User: The target is a DUF4304 domain-containing protein from a Myxococcales bacterium.

Target sequence: MPAPQAQDHHPDQILDFLAKRGFDGLRARKRGTAVIVESGPHSEPLNHFRVRRDTVHLWRLDFADHRGRWESTLFRGQLDALLEIVVSQFPWTISNPERI

Starting minibinder: NNLSNKEFNALIRLVIKGAKSVKILRMAIKMVMKRLANPNLSPKRRKRLERYRYRLNRPLIRALQIEMGLLSPDAEEEEEEEEEEEEEEDEDED

All structures and outcomes here are computational predictions, not assay measurements.

Does R53K reduce the binder's affinity for the target?

Model: No, predicted affinity stays about the same. R53, in the binder's third helix, hydrogen-bonds to the backbone of target W92 and S95. Lysine gives up those bonds but rests against W92, so another long, positive side chain seems an adequate substitute. The starting design remains the incumbent.

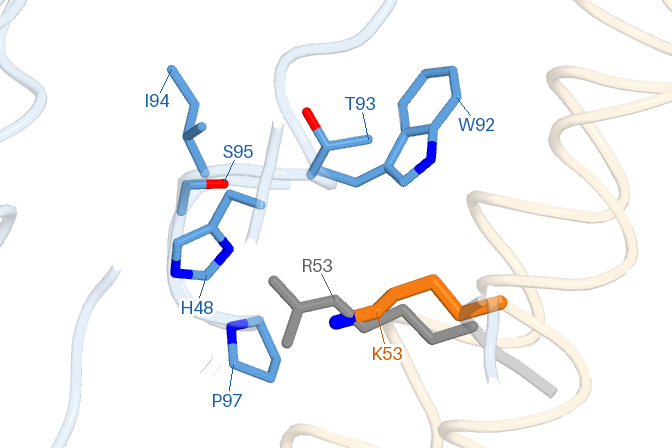
R53K near target W92, S95 and P97, with the old side chain gray, the new one orange and target residues blue. Only one of the repeated predictions is pictured each time, with dashes for its possible hydrogen bonds; some don't hold up in repeat predictions, and the text doesn't count them.

User: After L70I, does binding go down?

Model: No, it stays level in the prediction. In the loop after the third helix, either side chain lies against target L74 and F75, as suits a swap between similar hydrophobic residues. A salt bridge also appears between binder E81 and target R67, without evident benefit. L70 stays.

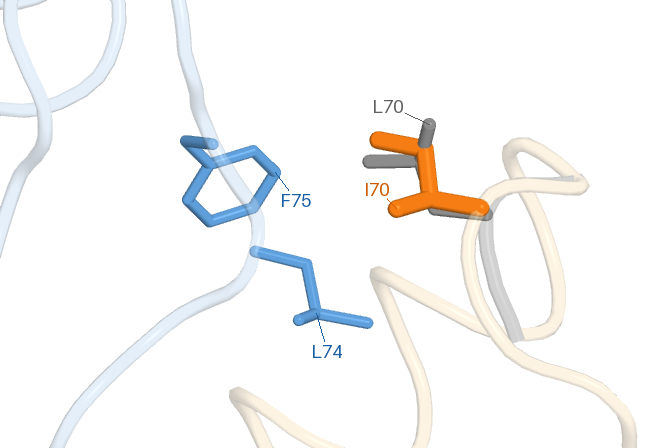
L70I beside target L74 and F75.

User: Is the I29A variant going to bind worse?

Model: No, it is predicted to bind far better. Position 29, in the second helix, touches target W92 before and after. Binder R26 now reaches W92 too, binder N57 gains a hydrogen bond to the target's A64 backbone, and the E81 salt bridge to target R67 appears. Alanine probably leaves room for the bulky tryptophan, letting the helices settle more closely. This design becomes the incumbent.

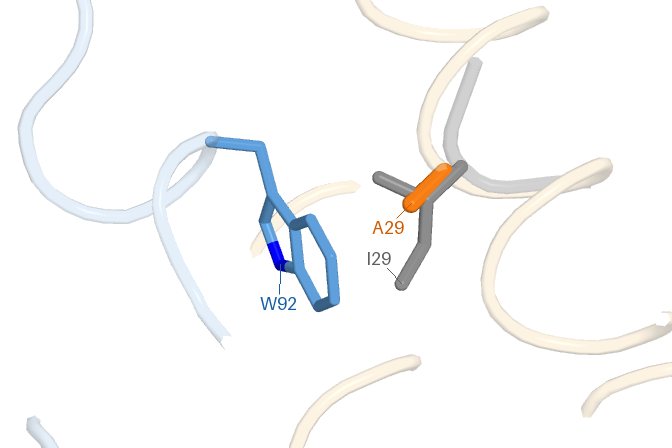
I29A beside target W92.

User: If the binder carried Q65L, would binding get stronger?

Model: No, it is expected to weaken. Q65, in the third helix, touches target L74 and F75 and hydrogen-bonds to the L74 backbone. Leucine keeps the packing but cannot make that bond, which probably explains the loss. Binder L71 also loses contact with L74, and the E81 salt bridge disappears. Q65 stays.

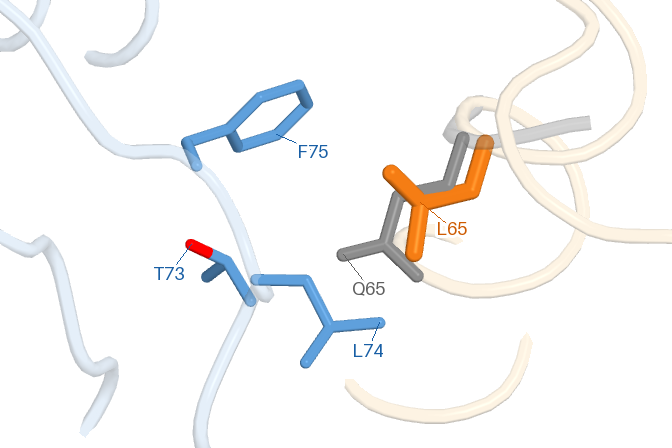
Q65L near target T73, L74 and F75.

User: Should R51Q go into an affinity-maturation round?

Model: It is optional, as predicted binding seems unaffected. R51, in the third helix, lies against target H66, which glutamine only grazes. Binder E83 loses a hydrogen bond to H66, while binder R53 gains contact with target W92. The arginine's contact looks dispensable, but the incumbent stands.

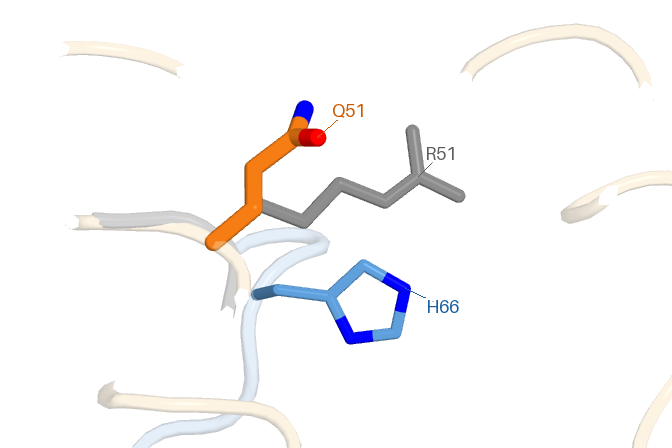
R51Q beside target H66.

User: Relative to the incumbent, is L60V a tighter or looser binder?

Model: Tighter, by prediction. In the incumbent, L60 of the third helix touches target W92, while valine touches both W92 and F90. A shorter side chain may fit more comfortably against these aromatic rings. The new incumbent carries I29A and L60V.

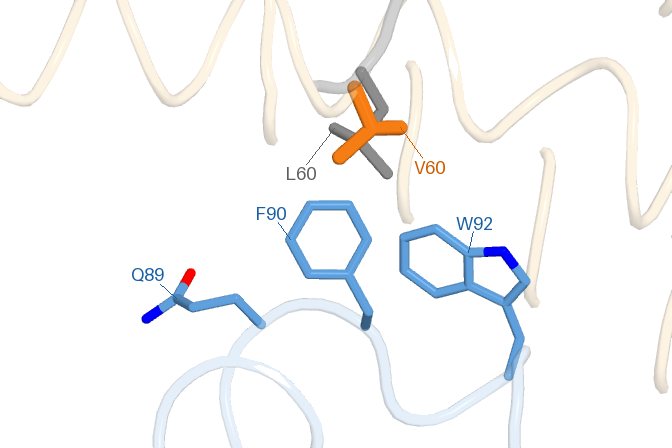
L60V near target Q89, F90 and W92.

User: Does R51L reduce affinity?

Model: No, computed affinity is essentially unchanged. R51 only brushes target H66 in this incumbent, and leucine makes fuller contact to no advantage. With arginine, glutamine and leucine faring alike, the position seems to matter little. R51 stays.

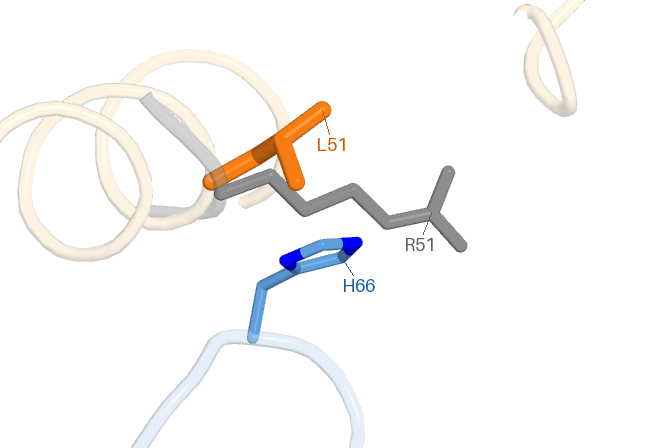
R51L beside target H66.

User: After R26Q, does binding go down?

Model: No, predicted binding goes up instead. R26, in the second helix, hydrogen-bonds to the side chain and backbone of target Q89 and leans on Q89 and W92. Glutamine keeps the hydrogen bonding and the W92 contact, though it no longer leans on Q89. The contacts don't explain the gain, but a shorter, neutral side chain may make the same bonds at less cost. R26Q joins I29A and L60V in the incumbent.

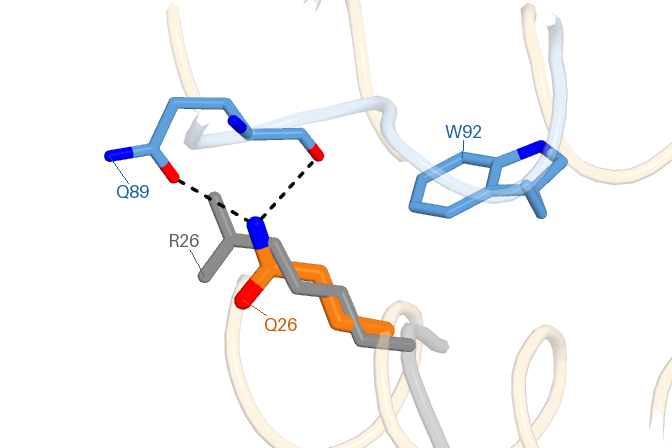
R26Q beside target Q89 and W92.

User: Is N57D going to bind worse?

Model: Yes, far worse in the prediction. N57, in the third helix, hydrogen-bonds to target W92 and the A64 backbone. Aspartate keeps only the W92 bond. It lacks asparagine's hydrogen-bond donor and puts a negative charge into the interface, both plausible costs.

Nearby, binder R53 loses its backbone bonds to target W92 and S95, and binder M33 loses S95. New contacts from binder A37 to target P97 and from R53 to target T93 do not compensate. N57 stays.

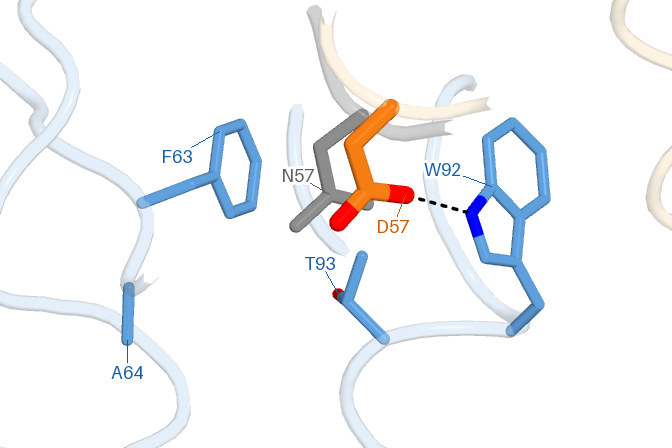
N57D among target F63, A64, W92 and T93.

User: With R58M, would binding get stronger?

Model: No, modelled binding stays about the same. R58, in the third helix, lies along target E71 and forms a salt bridge with it. Methionine keeps the contact without the charge pairing, and binder R55 loses touch with target H66. The salt bridge seems to add little, perhaps because water competes for the charges. The incumbent keeps R58.

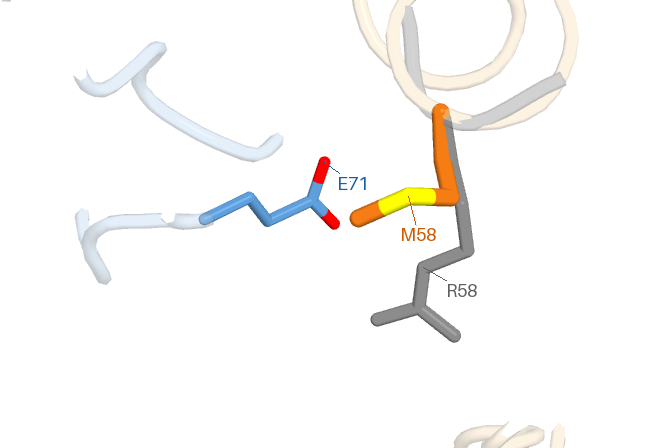
R58M beside target E71.

User: Should Q65N go into affinity maturation?

Model: It is optional, with no clear effect on predicted binding. Asparagine loses glutamine's contact with target F75 but still touches L74 and hydrogen-bonds to its backbone. Leucine kept F75, lost the bond and fared worse, which suggests the bond is what counts here. Q65 stays.

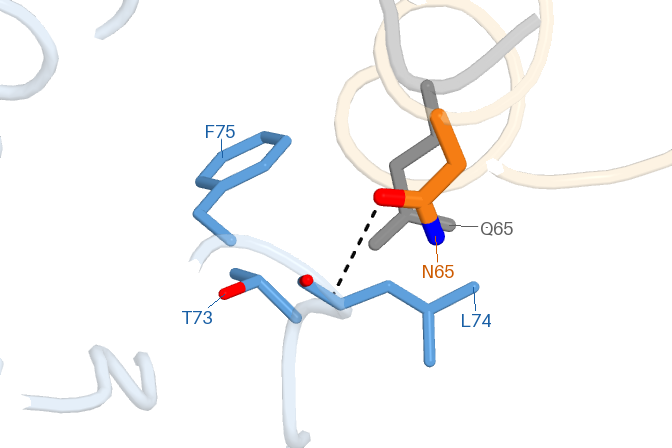
Q65N near target T73, L74 and F75.

User: Is R53N tighter or looser than the incumbent?

Model: Much looser, as modelled. R53 rests on target W92 and bonds to the W92 and S95 backbone, whereas asparagine hardly reaches W92. Lysine was tolerated without those bonds in the starting design, so the likelier need is length, positive charge or both. R53 stays.

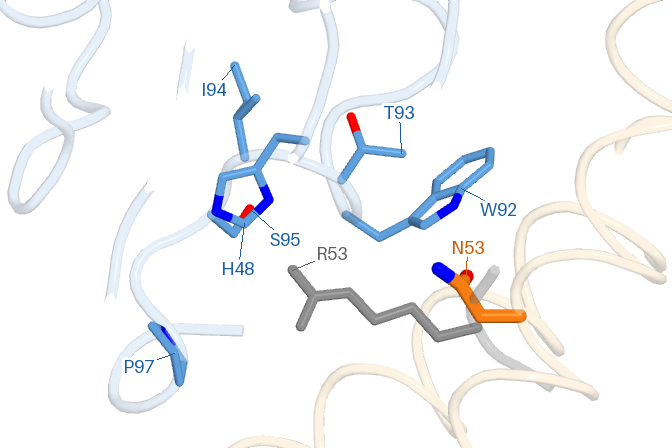
R53N near target W92, S95 and P97.

User: Does L71Q reduce affinity?

Model: No, predicted affinity is about level. L71, in the loop after the third helix, touches target L74, and the polar glutamine mostly lets go. That hydrophobic contact appears to contribute little. The incumbent is unchanged.

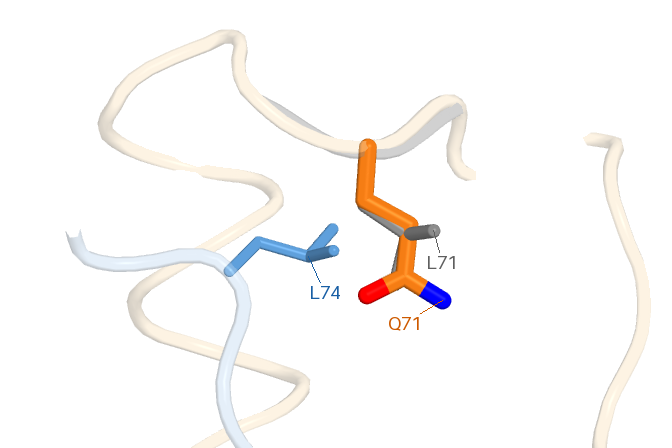
L71Q beside target L74.

User: After E84R, does binding go down?

Model: No, computed binding holds steady. Position 84 is in the binder's acidic fourth helix, and neither side chain keeps a lasting contact with the target, which probably explains why reversing the charge matters so little. E84 stays.

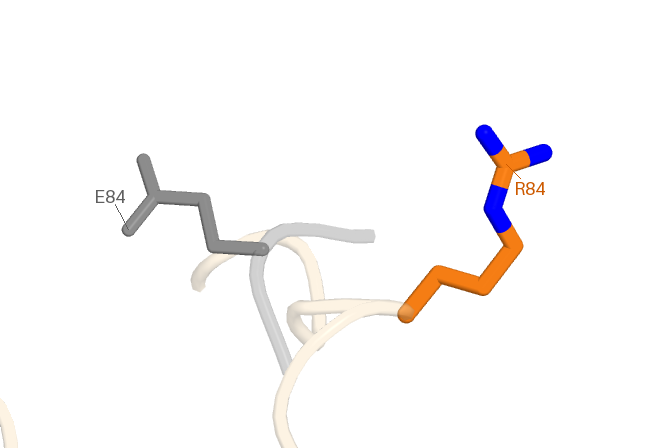
E84R with the old binder laid onto the new pose and no target residue close enough to draw.

User: Is L71F going to bind worse?

Model: No, it is predicted to bind about equally. Despite its size, phenylalanine only skims target L74, which leucine rests against. Like glutamine, it suggests this loop position is permissive. L71 stays.

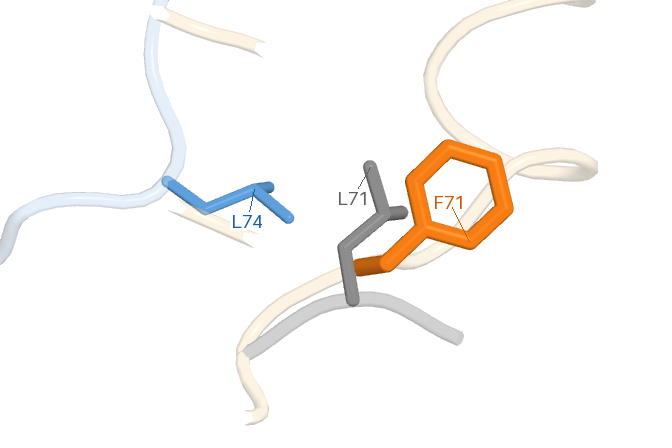
L71F beside target L74.

User: With E84I, would binding get stronger?

Model: No, it is expected to stay about the same. Like glutamate, isoleucine has no persistent partner on the target, so its hydrophobic surface has nothing there to cover. The incumbent stands.

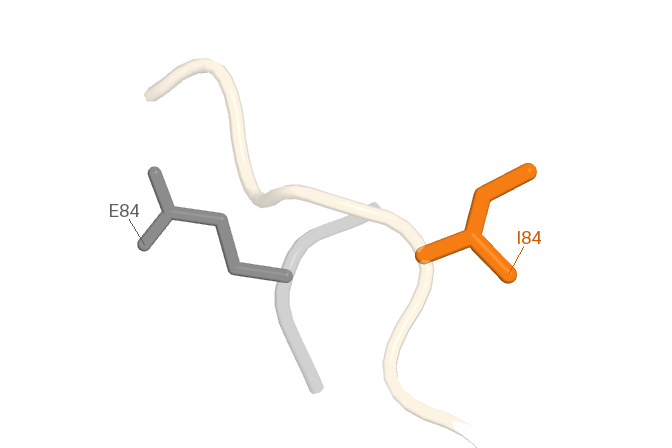
E84I with the old binder laid onto the new pose and no target residue close enough to draw.

User: Should E81Y go into affinity maturation?

Model: It is optional, since predicted binding seems unaffected. In this incumbent, E81 of the fourth helix makes no sustained contact with the target, and neither does tyrosine. The salt bridge to target R67 in some earlier designs therefore looks incidental. E81 stays.

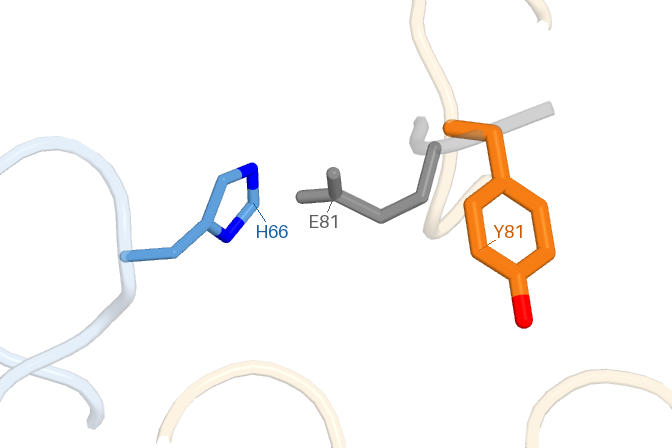
E81Y with target H66.

User: Is V60S tighter or looser than the incumbent?

Model: Neither, as predicted affinity roughly matches. Serine touches target F90 and W92 just as valine does, and the backbone of binder R53 gains a hydrogen bond to W92. Since a small polar residue does as well as valine, which beat leucine, size seems to matter more here than hydrophobicity. V60 stays.

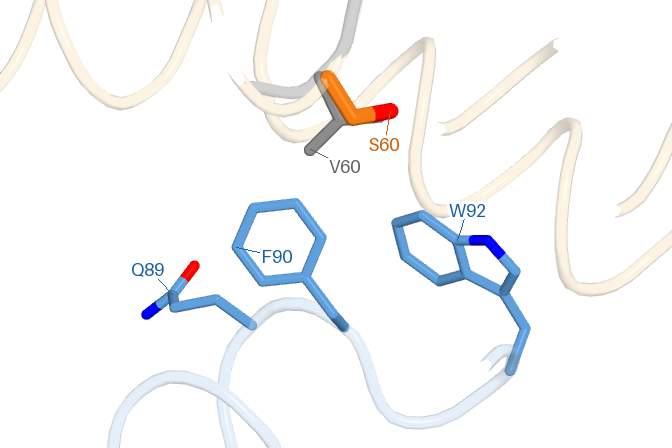
V60S near target Q89, F90 and W92.

User: Does M33V reduce affinity?

Model: Yes, it reduces predicted affinity. M33, in the second helix, stretches across target W92, S95, P97 and I100, while valine reaches only W92. Methionine's long, flexible side chain probably covers a surface that a short, branched one cannot. M33 stays.

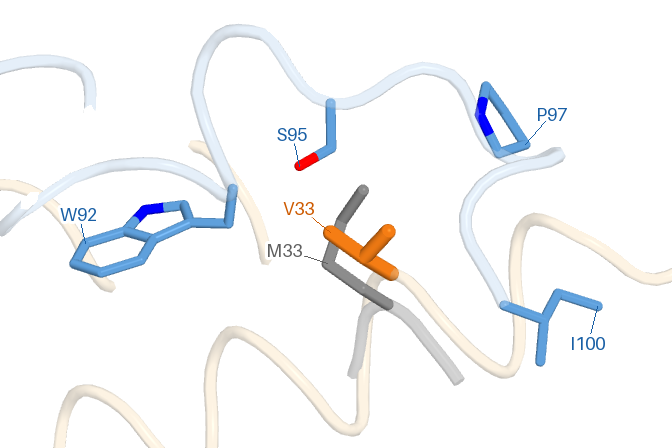
M33V near target W92, S95, P97 and I100.

User: Which design is best overall?

Model: The incumbent with R26Q, I29A and L60V. It is predicted to bind far better than the starting design, with a confidently modelled interface.

Its sequence is: NNLSNKEFNALIRLVIKGAKSVKILQMAAKMVMKRLANPNLSPKRRKRLERYRYRLNRPVIRALQIEMGLLSPDAEEEEEEEEEEEEEEDEDED

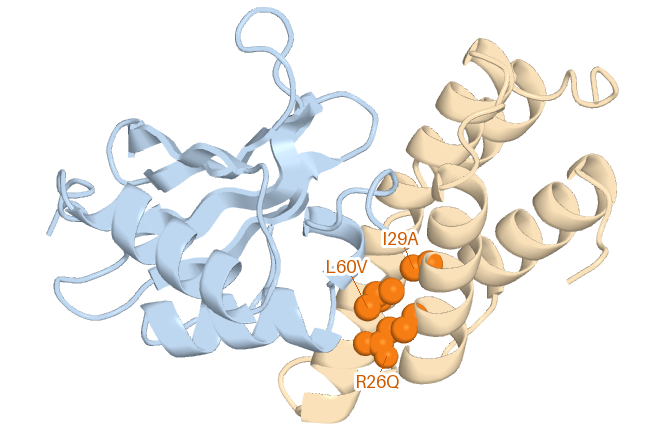
The final complex, with the target pale blue, the binder pale orange and side chains that differ from the start as orange spheres.

User: What does this target want from a binder?

Model: The predictions favor a close, uncrowded fit around target W92 and neighboring Q89 and F90. On the binder, that means alanine at 29, a small residue such as valine or serine at 60, and glutamine at 26 to bond with Q89. Other positions seem to need reach: methionine at 33 to extend toward target P97 and I100, and arginine or lysine at 53.

They also favor amides that hydrogen-bond to the target's backbone, with asparagine at 57 for A64 and glutamine or asparagine at 65 for L74. Binder Y54, I61, L64 and M68 line the interface too, but no design tests them. Positions 51, 58, 70, 71, 81 and 84 tolerate the changes tried without gaining from them.

The choices to avoid, on these predictions, are extra bulk at 29 or 60, short side chains at 33 or 53, aspartate at 57, and a side chain at 65 that cannot hydrogen-bond.